A binder at this site on an ATP-grasp domain-containing protein from the Terrabacteria group had to suit a chemically mixed surface. Its helices placed greasy side chains beside acids and amides, and the flanking loops added further charges and backbone groups that would be costly to bury without a hydrogen-bond partner. All structures and binding effects described here, however plausible, were computed and not measured.

Target sequence: MSYKNTFILISEDSPVESAVIPMSRKEKATIASIEYELIYNNPYKYTQDDVQFQTYVIKNEIESDQLDELREQFFSKPKACFRASPLVKKYGWGIHYNEEGKVSIYEMNSRPYHQFLHSDETTILKGMRSKRK

Starting binder, a 122-residue nanobody: QVQLQESGGGLVQPGGSLTLSCAASGYTAVLQTMGWFRQAPGKENEGVAAIRVKSGRTTYADSVKGRFTISRDNAKDTVYLRMNSLKPEDTAIYYCASQVAVLPPFEGYDYWGQGTQVTVSS

Structure prediction before any mutation:
């Protein structure tokens, strides 16, 4: 379902020079902030599917005792991968999938980021562009 | 980037009451659940009470059900634990905690306070 041993670089048209923590004063939680908080505090705990489902539930303020059924329904249609995540597109965070497909994030310009970028063992993908070329 | 600060701990007689509070600050918009945990000497940390931020739905450990009440002040990002009919077994350090993911009420908490001591002794 998900990438393994893969690093998604920030998008070529990323607007930032360094990583930005996605949050805003007194606003509702955004997709970026939810993804950040789920992944940053929990390196390699969640898969892409876990994060996408949790972001959906949190963003839409869903209350349900039947989350397993809701999850099956949510994934009954294809979802975009994290190449489309605002973390890589707008906030300067690369996303790494380990051998189990679990994720962590790394700041652009950080030592781990550069190590993944130059690794022969890691598949490298670019974040999706925000605008067409 | 959330900070949690507990207050209200202290010494109380068996059968007495005490109210703990926990103020959340920072980017609280991402928080889904706030809860109370406790750790007695020589015991593991255990969940006590949890409240869903949006709905107000509550969950309690069996050992405190009927005696403890968790509530939340929406305007202040503050949760309370009202503890009635206190027993010596309730003696512990009480921790406020908060959960970003929507998970079972006592699992996967991301942010923790420093703890406040509650001592129930005659």
């Amino acid at each position: 379902m998900s990438y393994k041993n893969t690093f998604i670089l920030i998008s070529e048209d990323s607007p930032v020079e360094s990583a930005v923590i996605p949050m805003s004063r007194k606003e509702k939680a955004t997709i970026a902030s939810i993804e950040y908080e789920l992944i940053y505090n929990n390196p390699y705990k969640y898969t892409q599917d876990d994060v996408q489902f949790q972001t959906y539930v949190i963003k839409n303020e869903i209350e349900s005792d039947q989350l397993d059924e809701l999850r099956e329904q949510f994934f009954s249609k294809p979802k975009a991968c994290f190449r489309a995540s605002p973390l890589v597109k707008k906030y300067g965070w690369g996303i790494h999938y380990n051998e189990e497909g679990k994720v962590s994030i790394y700041e652009m310009n950080s030592r781990p980021y550069h190590q993944f970028l130059h690794s022969d063992e890691t598949t490298i993908l670019k974040g999706m562009r925000s605008k067409r070329k | 980037q959330v900070q949690l600060q507990e207050s209200g701990g202290g010494l109380v007689q068996p059968g007495g009451s005490l109210t703990l509070s926990c103020a959340a600050s920072g980017y609280t918009a991402v928080l889904q659940t706030m809860g109370w945990f406790r750790q007695a000497p020589g015991k593991e940390n255990e969940g006590v009470a949890a409240i869903r931020v949006k709905s107000g739905r509550t969950t309690y450990a069996d050992s405190v059900k009927g005696r403890f009440t968790i509530s939340r002040d929406n305007a202040k990002d503050t949760v309370y634990l009202r503890m009635n009919s206190l027993k010596p077994e309730d003696t512990a350090i009480y921790y406020c905690a908060s959960q970003v993911a929507v998970l079972p009420p006592f699992e996967g908490y991301d942010y923790w306070g420093q703890g406040t001591q509650v001592t129930v002794s005659s």

Residues were numbered sequentially along each chain, without an antibody numbering scheme. All edits were in the binder, and each design was compared with its parent, the best design up to that point.

## Design 1: D110T

Asp110 in CDR3 hydrogen-bonded to target Asn42. With threonine in its place, predicted affinity was essentially unchanged, and the parent was kept. Thr110 preserved the bond and also lay against target Asn41, suggesting that a small polar group sufficed here without a charge.

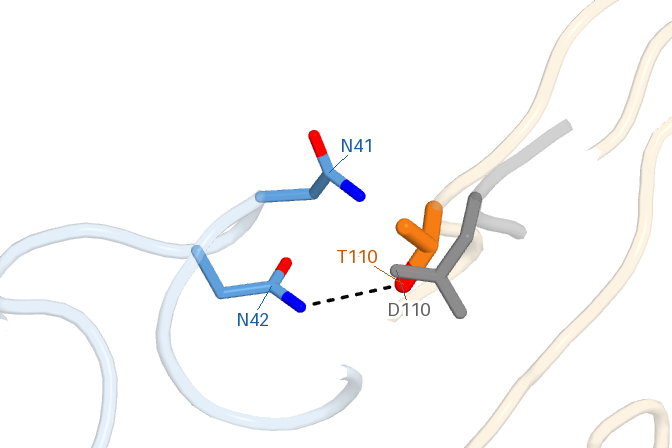
D110T beside target Asn41 and Asn42, with the old side chain in gray, the new one in orange and target residues in blue. Here and below, any dashes link polar atoms that lie close in one sampled model; some don't hold up in repeat predictions, and the text doesn't count them.

## Design 2: A29N/V102Q/Y111N

Ala29 in CDR1 only grazed target Glu27 and Ala29. In CDR3, Val102 touched target Val57 and made a backbone hydrogen bond to Gln54, while Tyr111 hydrogen-bonded to target Glu37 and Asn41. Computed binding went up, and this design became the parent.

Gln102 kept the valine's contacts, reached target Glu63 and Leu67, and hydrogen-bonded to the backbone of Ile62 and Ser64. Asn29 rested on target Ala29, whereas Asn111 barely reached Asn41. Binder Arg52 and Ser55 also formed new interactions with target Glu63, as did binder Tyr27 with Glu37. The glutamine's reach was a plausible source of the gain, but this comparison could not separate the edits.

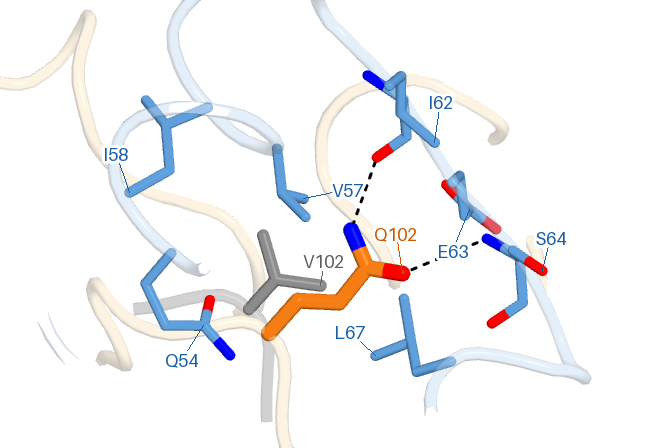
V102Q with target Gln54, Val57, Ile62, Glu63, Ser64 and Leu67.

## Design 3: R52H

Arg52 in CDR2 lay against target Glu63. The histidine design was a far poorer predicted binder and had no reliable docked pose. Shorter and mostly neutral, histidine probably could not replace a long, positive side chain beside this acid.

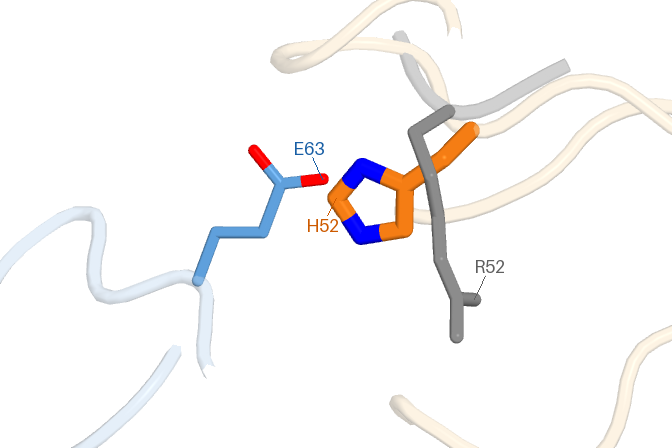
R52H near target Glu63.

## Design 4: R52P

The same arginine, again starting from its contact with target Glu63, was changed to proline. Predicted affinity decreased sharply, and the binder could not be placed with confidence. Proline may have distorted CDR2, but the loss of arginine's length and charge was the simpler explanation for both substitutions.

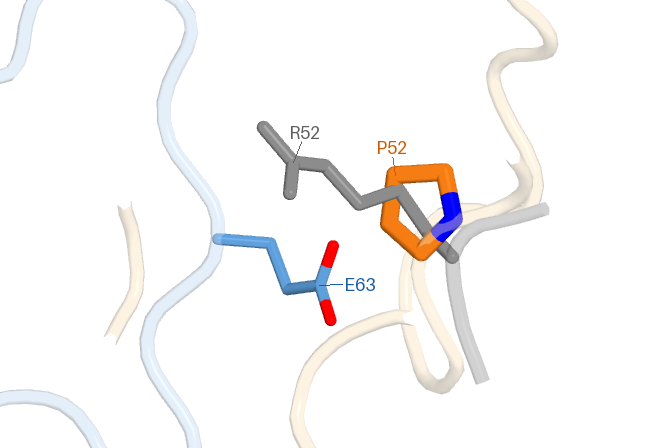
R52P near target Glu63.

## Design 5: V53T

Val53 in CDR2 had no consistent contact with the target. The threonine design scored above the parent and replaced it. Thr53 made no consistent contact either, so the interface did not explain the gain. A hydroxyl in place of a methyl may have suited the loop's conformation or its exposure to water.

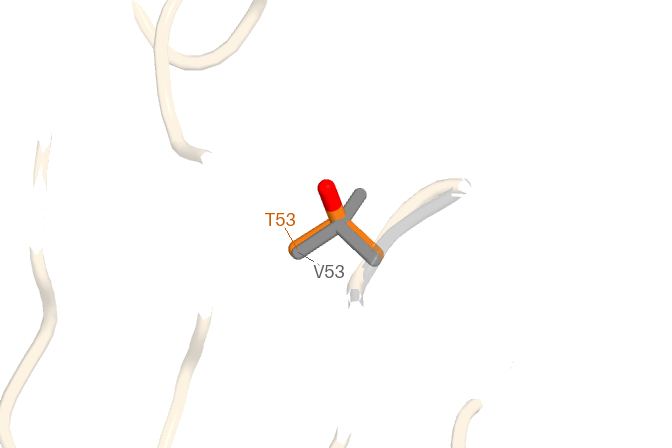
V53T, with no target residue close enough to be drawn.

## Design 6: Y27R/D110Y/N111R

Tyr27 in CDR1 rested on target Met23 and Glu37. In CDR3, Asp110 hydrogen-bonded to target Asn42, and Asn111 grazed Asn41. Predicted affinity was lower, and the edits were dropped.

Arg27 formed a salt bridge with target Glu37 and bonded to the Pro22 backbone. However, Tyr110 touched target Asn41 without keeping the Asn42 bond, Arg111 stayed peripheral, and binder Gln1 lost contacts with target Glu37, Tyr40 and Asn41. These losses may have outweighed the salt bridge, though no single edit could be blamed.

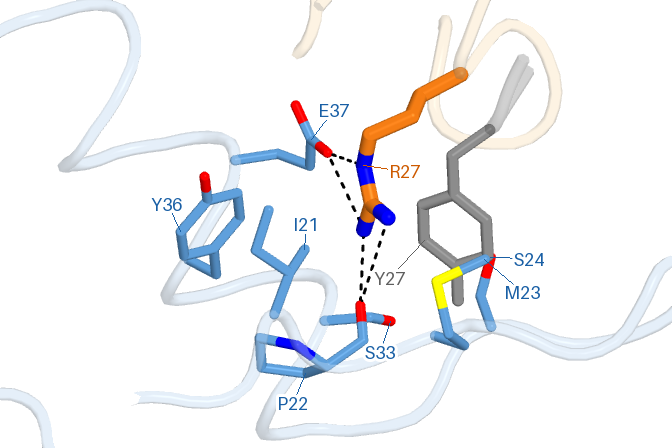
Y27R with target Pro22, Met23, Glu37 and neighbouring residues.

## Design 7: L103S

Leu103 in CDR3 only brushed target Tyr46. Computed binding went down with serine, which made no lasting contact. So marginal an interaction explained little, and the leucine may instead have helped to shape CDR3.

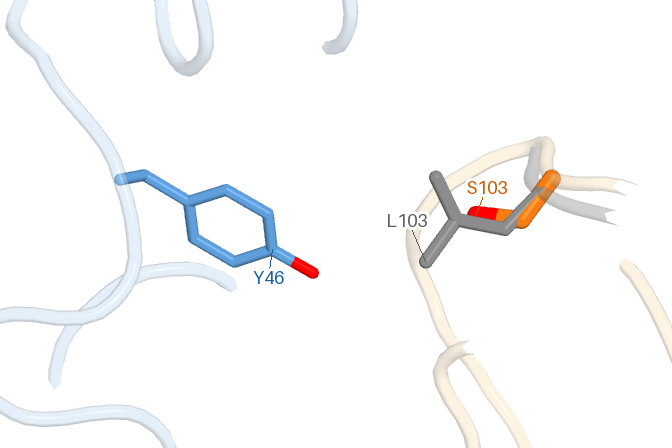
L103S near target Tyr46.

## Design 8: A101Y

Ala101 in CDR3 sat against target Gln54. The tyrosine design scored below the parent. Its ring reached target Leu38, Tyr46, Asp50 and Gln54, and binder Arg52 gained a salt bridge to Glu63. Yet binder Gln1, Val100 and Gln102 lost their packing against target Tyr40, Glu37 and Glu63, respectively. The ring probably made room for itself by displacing its neighbours.

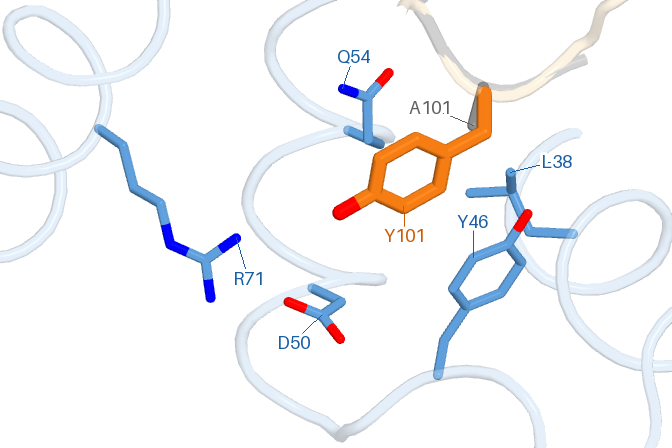
A101Y with target Leu38, Tyr46, Asp50, Gln54 and Arg71.

## Design 9: Q102V

This edit restored the starting valine in place of Gln102, which spanned target Gln54, Val57, Leu67 and the loop from Ile62 to Ser64. Predicted affinity decreased, so the glutamine stayed.

Val102 retained only the contacts with target Gln54 and Val57. Binder Ser55 lost its hydrogen bond to target Glu63, and Arg52 exchanged packing on that residue for a salt bridge. The reversion isolated a contribution from Gln102, most likely because its amide could reach and bond to loop backbone, which valine's short hydrocarbon side chain could not.

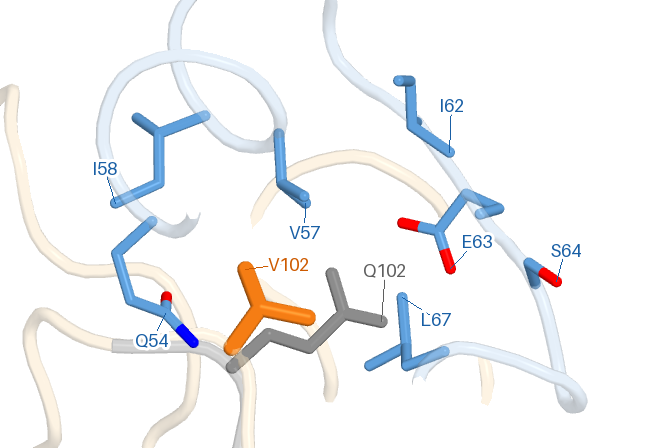
Q102V with target Gln54, Val57, Ile62, Glu63, Ser64 and Leu67.

## Design 10: Y27N

Tyr27 lay against target Met23 and Glu37. Asparagine gave a better predicted binder, which became the parent. Asn27 kept both contacts and added hydrogen bonds to the backbone of target Pro22 and Ser24 and the side chains of Ser24 and Glu37, although binder Gln1 lost its bond to Asn41. A compact amide, able to donate and accept hydrogen bonds, apparently fitted this polar niche better than a ring.

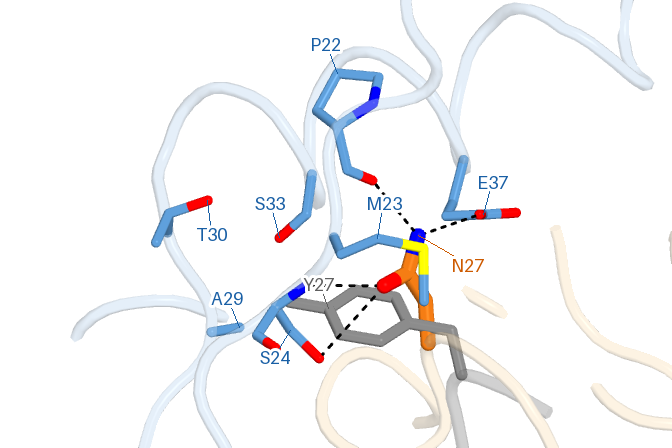
Y27N with target Pro22, Met23, Ser24, Glu37 and neighbouring residues.

## Design 11: G26P

Gly26 in CDR1 made only glancing contact with target Met23. Computed binding went down with proline, even though Pro26 settled against that methionine. Its rigid ring may have denied the loop a backbone shape that glycine allowed next to Asn27.

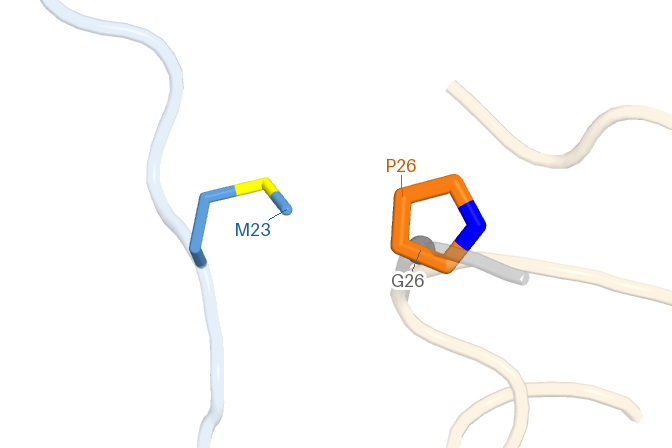
G26P beside target Met23.

## Design 12: N27L/V30S/V100W

Asn27 hydrogen-bonded to target Pro22, Ser24 and Glu37. Val30 in CDR1 rested on target Ile34 and Glu37, and Val100 in CDR3 on Glu37 and Leu38. The design scored far below the parent, with no dependable pose. Leucine could not make the amide's bonds, serine offered less nonpolar surface, and tryptophan may have crowded the helix. Their separate effects were unresolved.

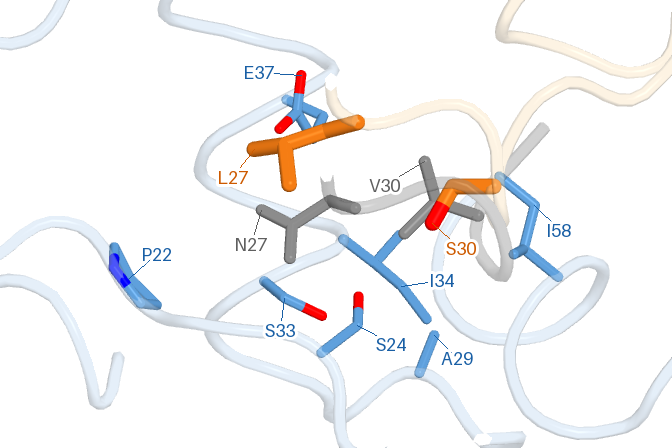
N27L/V30S with target Pro22, Ser24, Ile34, Glu37 and neighbouring residues.

## Design 13: Q32G

Gln32 in CDR1 leaned on target Ile58. Predicted affinity was lower with glycine. The position no longer held a contact, and binder Val100 lost its packing on target Glu37, while Val30 gained a contact with Ser33. Removing the side chain probably uncovered the isoleucine and loosened the loop.

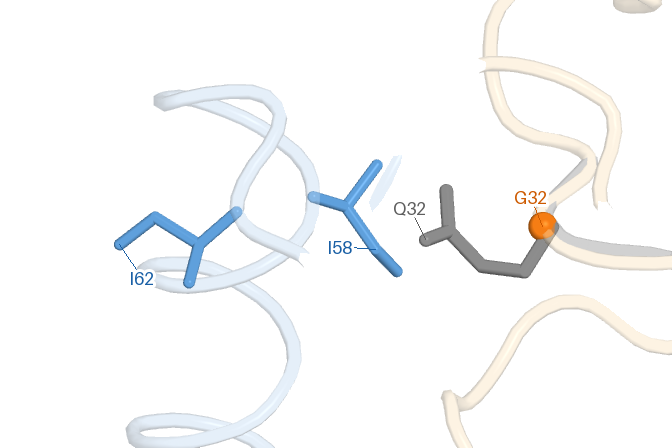
Q32G near target Ile58 and Ile62.

## Design 14: V30S/V100W/Q102D

Val30 and Val100 together covered target Ile34, Glu37 and Leu38, while Gln102 bonded to the backbone around target Glu63. Computed binding went down steeply, and no convincing complex emerged. Aspartate would have brought a shorter, negative side chain toward an acidic loop. However, V30S/V100W was shared with design 12, so that pair might have accounted for both results.

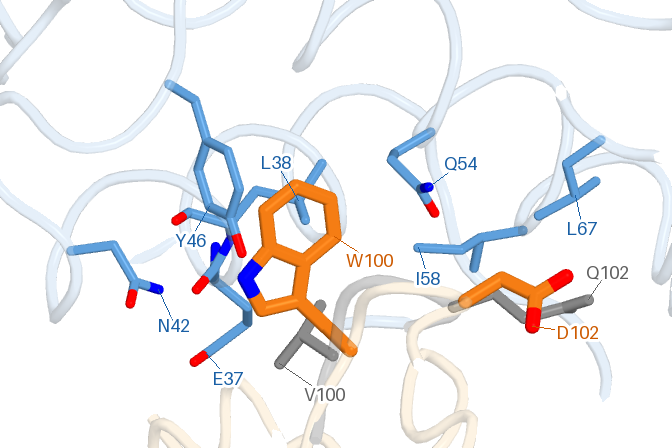
Q102D/V100W laid onto the earlier design's pose, with target Glu37, Leu38, Gln54, Leu67 and neighbouring residues.

## Design 15: D110Y

Asp110, which touched and hydrogen-bonded to target Asn42, was changed to tyrosine on its own. Predicted affinity was much lower. Tyr110 lay across target Asn41 and Asn42 without the hydrogen bond, and binder Asn111 lost the bond it made to Asn41 in this parent. Since threonine had been tolerated, the likely cause was bulk and lost hydrogen bonding more than lost charge.

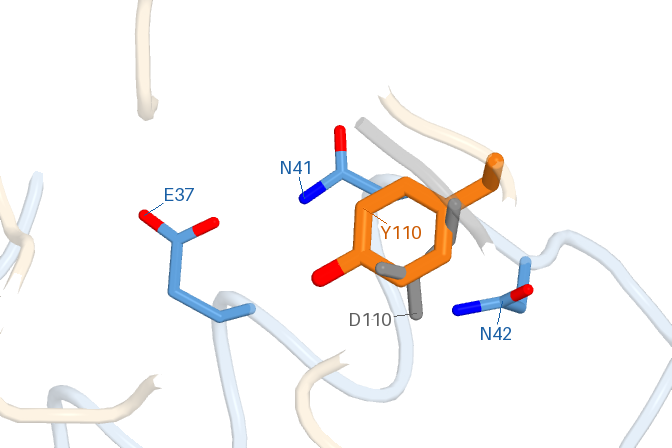
D110Y with target Glu37, Asn41 and Asn42.

## Design 16: N27T/R57N/A101Q

Asn27 bonded to target Pro22, Ser24 and Glu37, Arg57 in CDR2 formed a salt bridge with target Asp65, and Ala101 touched target Gln54. The result was a far poorer predicted binder whose position remained uncertain. The edits removed an amide, neutralized a salt-bridging residue and enlarged a small one, and any of these could have contributed.

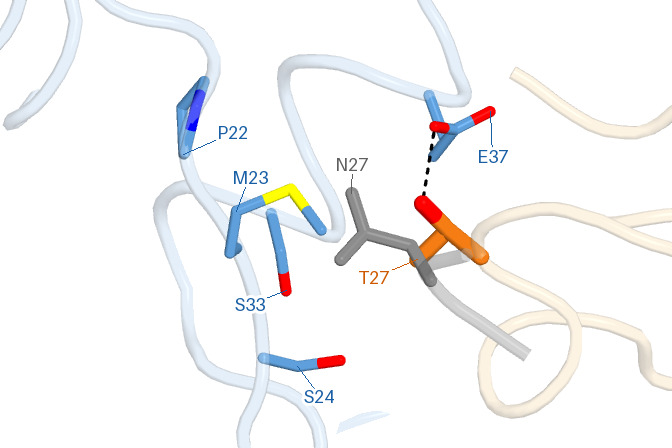
N27T with target Pro22, Met23, Ser24, Ser33 and Glu37.

## Design 17: N29R/G108Y/D110F

In this parent, Asn29 touched target Ala29 and hydrogen-bonded to the backbone of Arg25 and Lys26. Gly108 in CDR3 grazed target Lys45, and Asp110 bonded to Asn42. Predicted affinity decreased greatly.

Arg29 kept only the bond to target Lys26, in an already basic loop, and Tyr108 lay against Lys45. Phe110 covered target Asn41 and Asn42 without bonding, and binder Asn111 again lost its bond to Asn41. The resemblance to D110Y implicated the ring at position 110, without clearing the other edits.

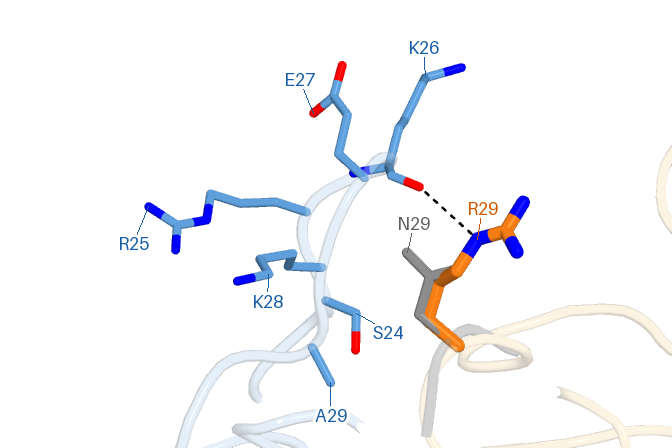
N29R beside the target stretch from Ser24 to Ala29, including Arg25 and Lys26.

## Design 18: K54R

Lys54 in CDR2 barely reached target Glu61 in this parent. The arginine design scored about level with the parent and was not carried forward. Arg54 lay against Glu61 and formed a salt bridge, and binder Gln1 gained a contact with target Tyr36. The ion pair may have been too exposed to water to add much.

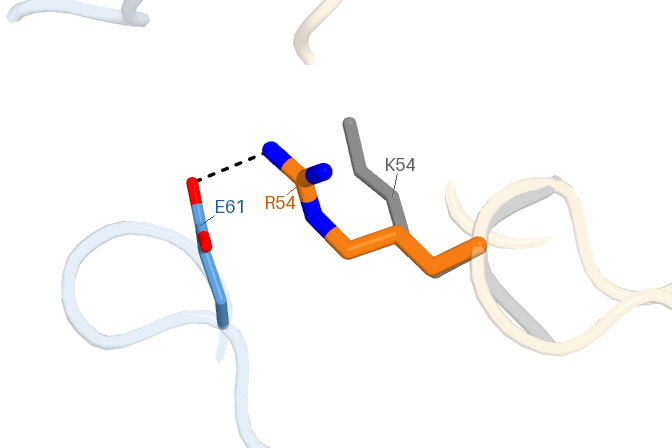
K54R beside target Glu61.

## What the predictions favored

The best design overall was design 10, carrying Y27N/A29N/V53T/V102Q/Y111N. It was a far better predicted binder than the starting nanobody, and its interface was modelled with confidence.

Final sequence: QVQLQESGGGLVQPGGSLTLSCAASGNTNVLQTMGWFRQAPGKENEGVAAIRTKSGRTTYADSVKGRFTISRDNAKDTVYLRMNSLKPEDTAIYYCASQVAQLPPFEGYDNWGQGTQVTVSS

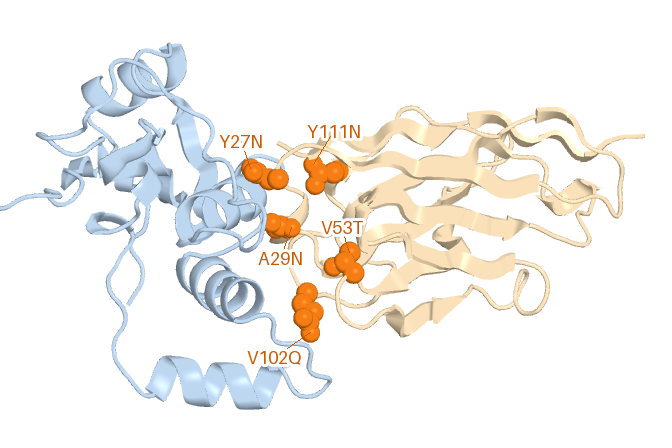
The whole final complex, with the target in pale blue, the binder in pale orange and side chains that differ from the start as orange spheres.

The predictions favored amides that could reach the backbone of the target's loops: binder Asn27 at Pro22 and Ser24, and binder Gln102 at Ile62 and Ser64. Binder Asn29 bonded similarly to target Arg25 and Lys26, although its contribution was never isolated.

Against the helices, the favored binder residues were modest in size, with Val30 and Val100 over target Ile34, Glu37 and Leu38, Ala101 at Gln54, and Gln32 on Ile58. The valines were changed only in combination, so their case was less certain. The acidic loop suited binder Arg52 at target Glu63 and, more tentatively, Arg57 at Asp65. Target Asn42 called for a small hydrogen-bonding partner at binder position 110, either aspartate or threonine, with Asn111 alongside at target Asn41. Binder Gly26, Thr53 and Leu103 were also preferred despite little direct contact.

The predictions argued against aromatic rings at binder positions 101 and 110, proline at 26, replacing Arg52, and stripping the side chain from 32. Added packing or a new salt bridge did not by itself raise computed binding, and the clearest gains at the interface came from side chains whose length and hydrogen-bonding groups matched the target's loops.